Researcher: How does a binder complement a site where acidic and basic side chains sit among exposed aromatic rings? The target is a DUF433 domain-containing protein from Bryobacterales, and the binder is a nanobody, numbered sequentially along its chain.

Target: MASEHVEQREGVYYLPGTRVSLDSIVYAFREGCSPESIREDFEGLTLARVYGAIAFYLDHQADIDAYLAQRKERWAELERQGTSASPDLQARLERARGSVPFPR

Starting nanobody: QWQLVESGGGLVQAGGSLRLSCTASGFRLRRYYIGWYRQTAGNEREWVAFIFPDGSALYADSVKGRFTISRDNAKNTVYLQMNSLKPEDTAVYYCAASTDPFPLVLGYGAYWGQGTPVTVSS

Predicted starting complex, target first:
Amino acid sequence: MASEHVEQREGVYYLPGTRVSLDSIVYAFREGCSPESIREDFEGLTLARVYGAIAFYLDHQADIDAYLAQRKERWAELERQGTSASPDLQARLERARGSVPFPR
Amino acid sequence: QWQLVESGGGLVQAGGSLRLSCTASGFRLRRYYIGWYRQTAGNEREWVAFIFPDGSALYADSVKGRFTISRDNAKNTVYLQMNSLKPEDTAVYYCAASTDPFPLVLGYGAYWGQGTPVTVSS
């Protein structure tokens, strides 16, 4: 699913050239937040990008709803495993967190 | 311009408590996943806790029951209450924020603070 309004990095949709996920825009939109309020909540957004993300969502709503549900379920699974997660999974998460350069 | 600033670190005796703060400017934390991490000299950064936009939280086993993460959206601040501190809790503590939990877990695409040192003496 390609569009000038989103880009995909490692299976996650983002607003192009930003660190803002499509998920966060869609959830704010579902809460009834105005595009202007959404723009103010996130770093580095233009109003055009917010409207573009919303338009993309509305044009692909079934696909994006499924995408969001799968991600929510994945995160819920990690949360359920937080008290009994395997040592291997925990070690992988900690290595990944420790290997990224410190942001400027 | 955005910024994340940690504060509240210091020197404390074992068994004591500290409360760390992470305050954002330039963006609102209410829509972000926020995590606390810690790092000792020569080691990789260790995950400590996450707080989700809905207010639910997840903790590393080593701190569960002793540490509590919380959020005050009005102050644009996330807190880490650290109780029953042990010498092995000594580290520099960092907060990080992301609109997506998976890059934050992997350390990619997150905003990071500069860190606040915590020393727990025996």

Modeller: All structures and binding changes here are computational predictions, not measurements.

Researcher: The first trial is F52->T/G109->E. In CDR2, F52 rests on target W75; in CDR3, G109 grazes target R19. What happens?

Modeller: Predicted affinity increases greatly, making this the incumbent, the design that subsequent substitutions build on. T52 still meets target W75, while E109 forms a salt bridge with target R9 and lies against Y14. The new charge pair plausibly helps, though neither substitution is isolated.

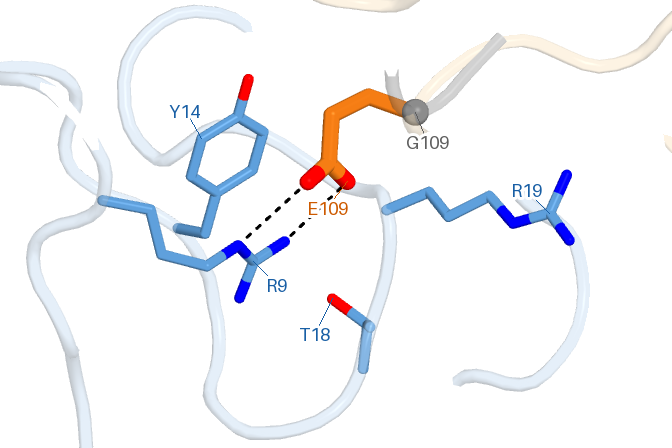
G109->E near target R9, Y14 and R19, with the old side chain gray, the new one orange and target residues blue. Throughout, dashed lines are the polar contacts of just the one model drawn; only those that persist from model to model count as bonds in the text.

Researcher: And R31->L/Y111->D? R31 in CDR1 pairs with target E31 and D41 and contacts A28 and F42. Y111 in CDR3 lies against target R19 and hydrogen-bonds to E43.

Modeller: The modelled interface deteriorates sharply, with no reliable placement. Removing a cation and adding an anion near target acids probably spoils the charge match.

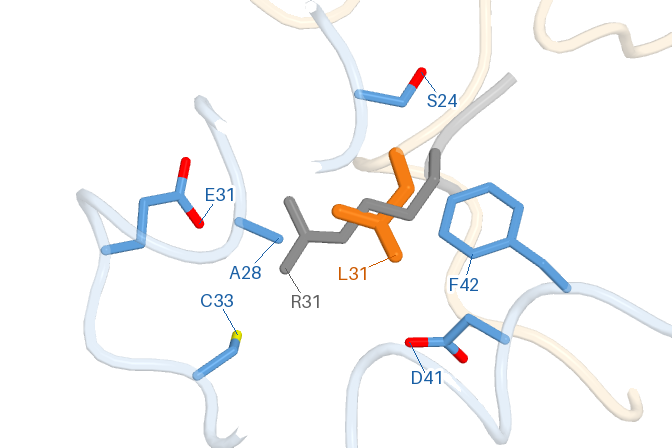
R31->L near target A28, E31, D41 and F42.

Researcher: What about F27->Y/F102->Y? F27 in CDR1 contacts target F42 and E43, and binder F102 in CDR3 rests on target R74.

Modeller: This is predicted to bind more weakly. Y27 hydrogen-bonds to target E43 and Y102 contacts target R71 and R74, but binder R28 loses its backbone bond to target D41, which may outweigh those gains.

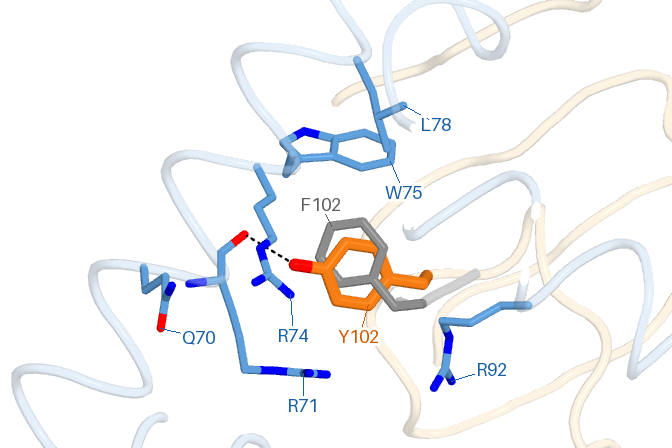
F102->Y near target R71, R74 and W75.

Researcher: How does R31->M/F102->I fare, replacing the arginine at target E31 and D41 and the ring at target R74?

Modeller: It comes out behind in the prediction. M31 keeps only target A28, and I102 merely brushes target R71 and R74. Lost salt bridges and poorer packing could both contribute.

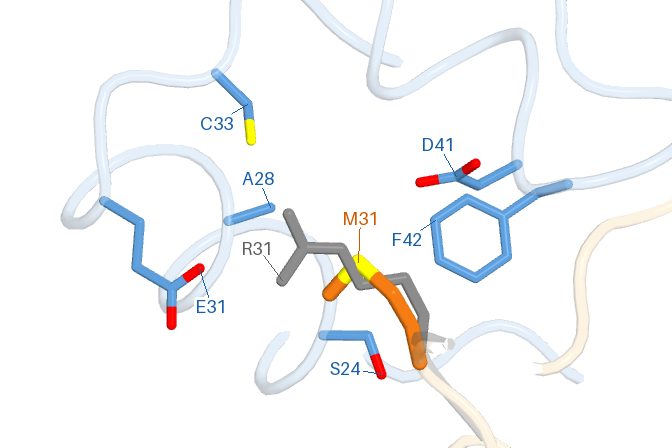
R31->M near target A28, E31 and D41.

Researcher: Consider Y59->F/T99->R/G107->D. Y59 in CDR2 skims target T83. In CDR3, G107 skims target A96, S99 and P101, while T99 hydrogen-bonds to target R19, S21 and S24 and nestles against V20 and F42.

Modeller: Predicted affinity decreases steeply, and no dependable pose emerges. Arginine may be too large for threonine's niche, although the other substitutions cloud that inference.

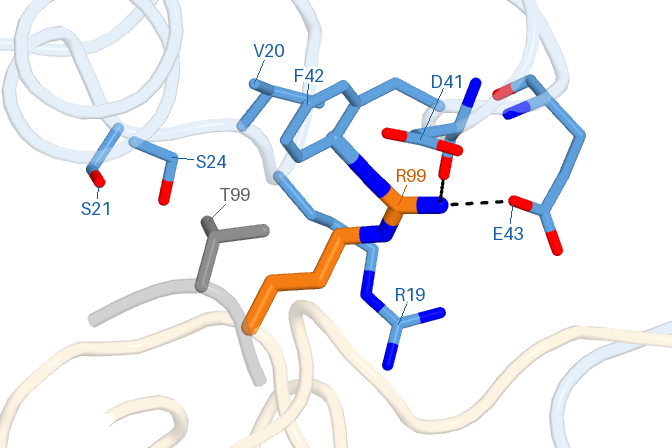
T99->R near target R19, V20, S21, S24 and F42.

Researcher: What follows from R31->N/P103->F/E109->F? R31 pairs with target E31 and D41, P103 in CDR3 grazes target R92, and E109 engages target R9 and Y14.

Modeller: The modelled interaction gets much weaker, leaving the new contacts uncertain. Giving up salt bridges in both CDR1 and CDR3 is a likely cause.

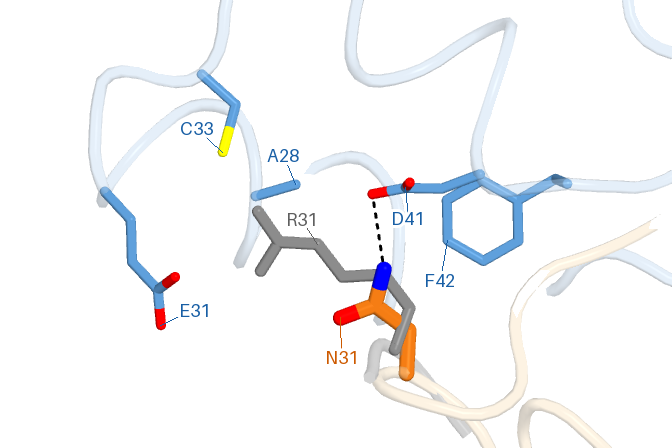
R31->N near target E31, D41 and F42.

Researcher: And T52->F/L58->N/F102->V? T52 and L58 in CDR2 both touch target W75, while binder F102 meets target R74.

Modeller: It falls far behind in the prediction, without a trustworthy pose. The starting design accommodates F52, so suspicion falls more on the hydrophobic surface lost at binder positions 58 and 102.

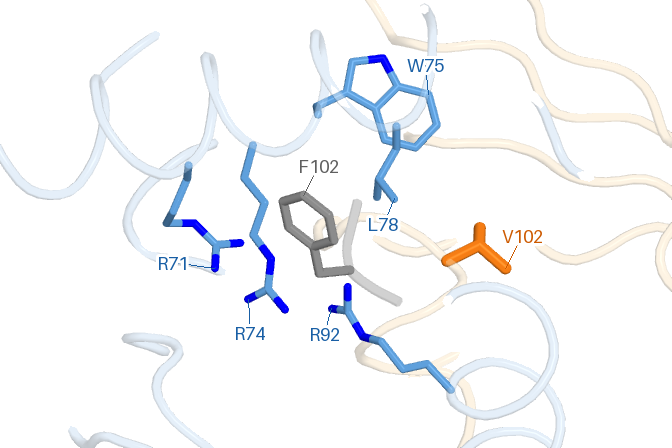
F102->V, with the variant laid onto the earlier design's pose, near target R71, R74 and W75.

Researcher: Take Y32->K/D100->T/Y111->R. Y32 in CDR1 leans on target F42. D100 in CDR3 pairs with target R71, touches V12 and sits near D23. Y111 meets target R19 and E43.

Modeller: This is predicted to bind far more weakly, and its placement is unresolved. Both aromatic contacts and a salt bridge are at stake, so no single cause stands out.

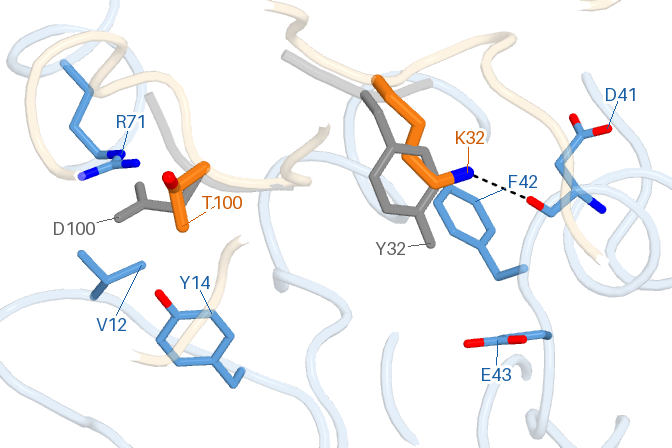
D100->T and Y32->K near target V12, F42 and R71.

Researcher: What of R28->T/D100->A/L104->K? R28 in CDR1 pairs with target E40 and D41 and bonds to the latter's backbone. D100 pairs with target R71, and L104 in CDR3 has no stable partner.

Modeller: The modelled interface deteriorates. T28 only brushes target D41, A100 loses the salt bridge, and K104 hardly reaches target E10 and R92. Such glancing contacts probably cannot replace the charge pairs.

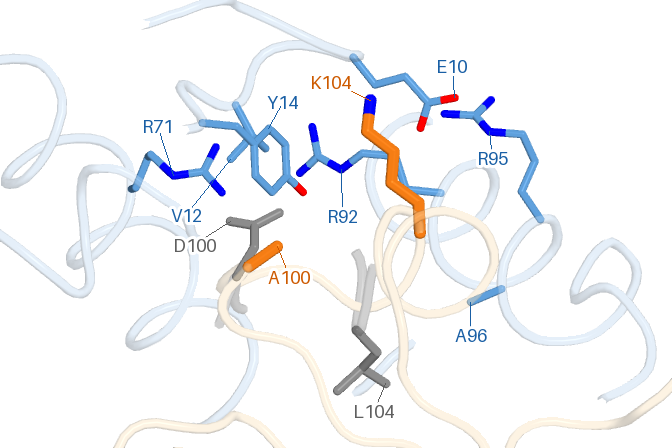
D100->A and L104->K near target E10, V12, R71 and R92.

Researcher: And Y59->Q/T99->A? Y59 skims target T83, while T99 bonds to target R19, S21 and S24.

Modeller: There is a large decrease in predicted affinity. Q59 still skims target T83, but A99 scarcely reaches target S21 and S24. Alanine lacks threonine's hydroxyl and branch; taken with the arginine trial, this suggests a niche needing a compact hydrogen-bonding side chain.

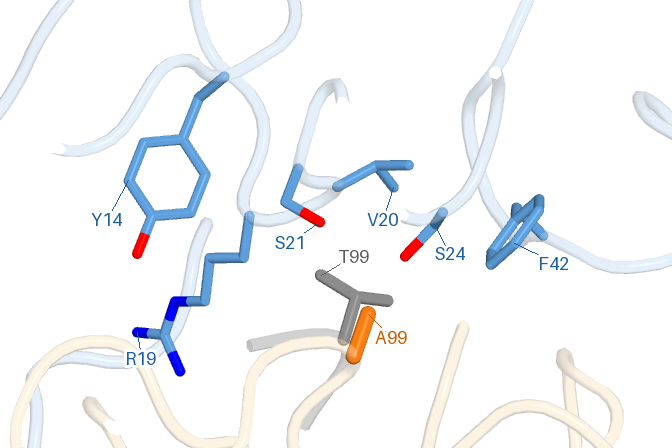
T99->A near target R19, V20, S21 and S24.

Researcher: What does R28->Y do alone, where arginine pairs with target E40 and D41?

Modeller: The modelled interaction gets weaker. Y28 only grazes those acids, and binder T99 loses a hydrogen bond to target S21. A neutral ring seems a poorer match for this acidic patch than a flexible cation.

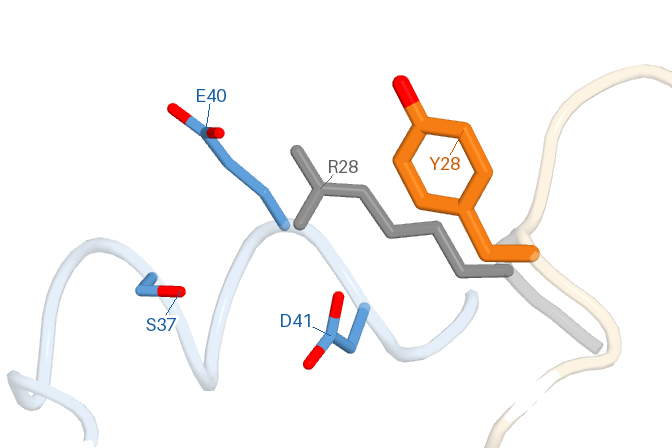
R28->Y near target S37, E40 and D41.

Researcher: And Y32->F, at the ring lying against target F42?

Modeller: Predicted affinity decreases. F32 keeps that contact, but binder F27 loses target F42 and E43, while binder W2 and G26 gain bonds to target E43's backbone. The hydroxyl may help organize CDR1, though the contacts do not clearly explain the result.

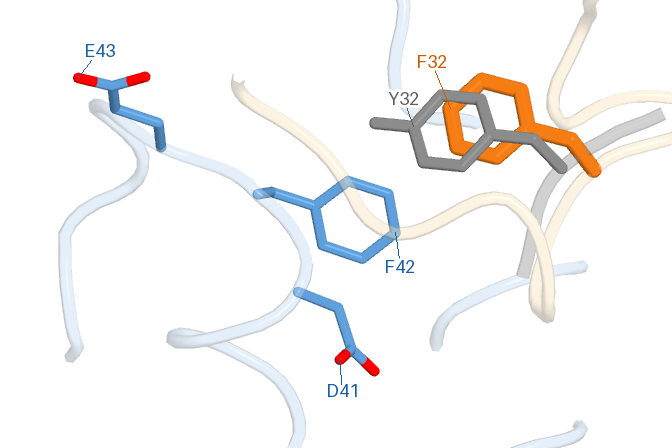
Y32->F near target D41, F42 and E43.

Researcher: How about R28->H/R31->N? Between them, these arginines pair with target E31, E40 and D41.

Modeller: In the prediction it comes out behind the incumbent. The pose shifts, and both new residues hydrogen-bond to target D41, but their salt bridges are gone. Largely neutral polar groups apparently do not replace positive charge here.

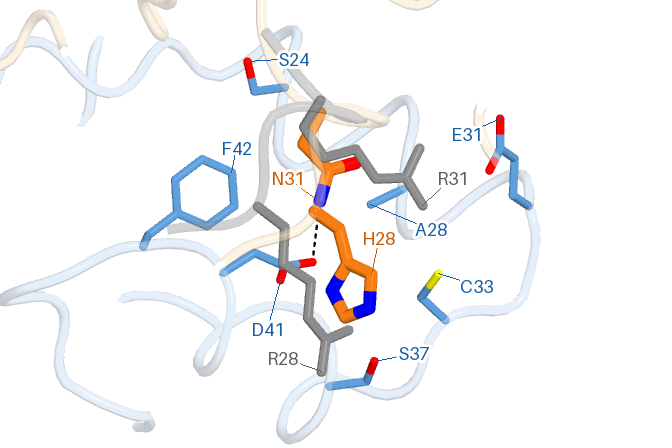
R31->N and R28->H near target S24, E31, D41 and F42.

Researcher: What about V105->Y in CDR3, where valine has no consistent target contact?

Modeller: It is predicted to bind more tightly and becomes the incumbent. Y105 reaches target W75, L78 and L89. This substitution is isolated, and the likely benefit is a larger ring covering hydrophobic surface beyond valine's reach.

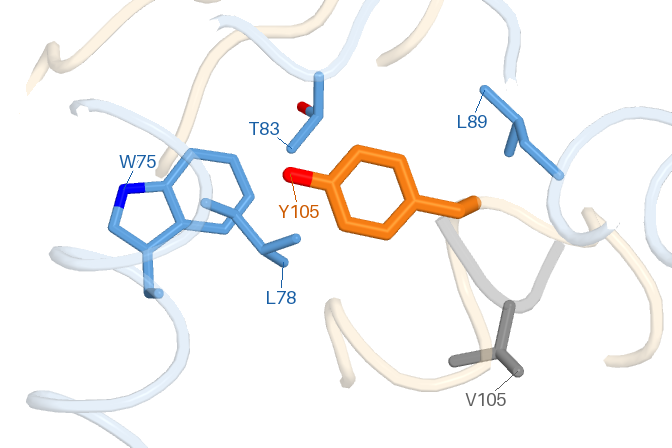
V105->Y, with the old binder laid onto the new pose, near target W75, L78 and L89.

Researcher: And R28->K/Y108->R? In this incumbent, R28 contacts target D41 and bonds to its backbone; Y108 in CDR3 lacks a steady partner.

Modeller: The modelled interface improves, and both substitutions carry forward. K28 preserves the contacts with target D41, while R108 just brushes target R19. The pose shifts: binder Y32 bonds to target E43's backbone, and binder Y105 leaves target W75 and L89. Lysine may be tolerated because it keeps the charge, but the source of the gain is unclear.

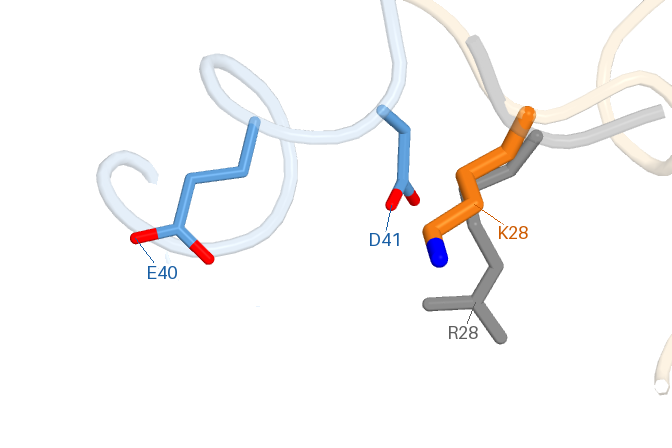
R28->K near target E40 and D41.

Researcher: What happens with G26->R/F27->K/D100->V? In CDR1, G26 grazes target F42 and E43, and F27 rests on both. D100 touches target V12, hydrogen-bonds to Y14 and pairs with R71.

Modeller: The variant is predicted to bind more weakly. In a shifted pose, R26 finds no stable partner, K27 keeps only target E43, and V100 makes just glancing contacts. Binder K28 also loses target D41. Disruption of either loop could be responsible.

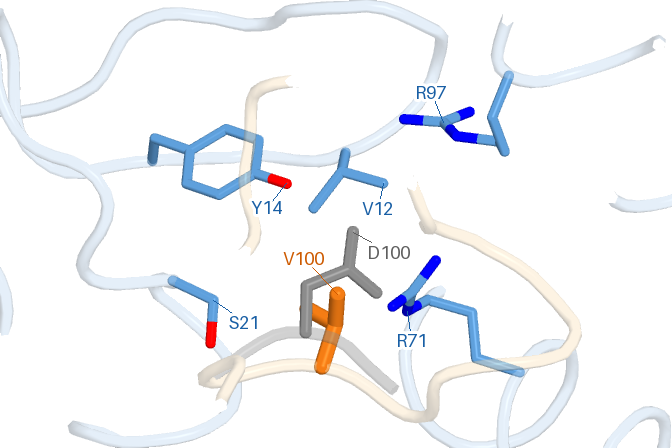
D100->V near target V12, Y14 and R71.

Researcher: And I34->T/P103->S/L104->V? P103 now grazes target Y14, while I34 in CDR1 and L104 have no lasting target contacts.

Modeller: It comes out ahead in the prediction and becomes the incumbent. S103 hydrogen-bonds to target Y14 as binder D100 gives up its own bond there; T34 and V104 remain unengaged. Serine may offer better geometry, but an exchanged bond does not settle which substitution helps.

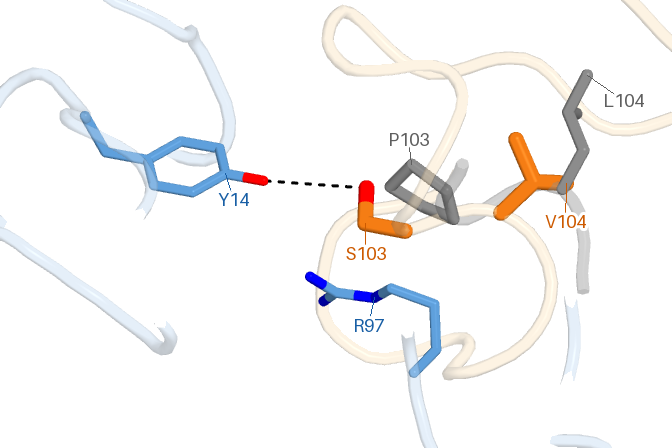
P103->S and L104->V near target Y14 and R97.

Researcher: Which design is best overall?

Modeller: That incumbent, predicted to bind far more tightly than the start. It carries R28->K/I34->T/F52->T/P103->S/L104->V/V105->Y/Y108->R/G109->E.

Final nanobody: QWQLVESGGGLVQAGGSLRLSCTASGFKLRRYYTGWYRQTAGNEREWVAFITPDGSALYADSVKGRFTISRDNAKNTVYLQMNSLKPEDTAVYYCAASTDPFSVYLGREAYWGQGTPVTVSS

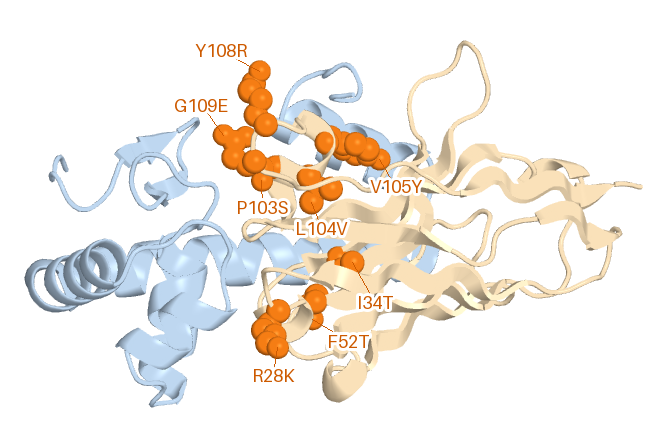
The whole final complex, with the target pale blue, the binder pale orange and side chains that differ from the start as orange spheres.

Researcher: What does this target want from a binder?

Modeller: The predictions favor charge matched patch by patch. In CDR1, that means flexible cations at binder 28 and 31 facing the acids around target D41, with tyrosine at binder 32 against target F42. In CDR3, it means acids at binder 100 and 109 facing target R71 and R9. Binder R108 also pairs with target E10 in the final model.

They also favor small hydroxyl side chains: binder T99 along the backbone of target R19 and S21, and possibly binder S103 at target Y14. Binder L58 and F102 supply hydrophobic cover for target W75, and tyrosine outperforms valine at binder 105, finally resting on target Q90 and L93.

The predictions disfavor neutralizing those charged positions, replacing binder T99 with alanine or arginine, and trading binder F102 for an aliphatic or hydroxylated side chain. Only binder positions 28, 32 and 105 are varied alone, so the other preferences remain inferences from combined substitutions.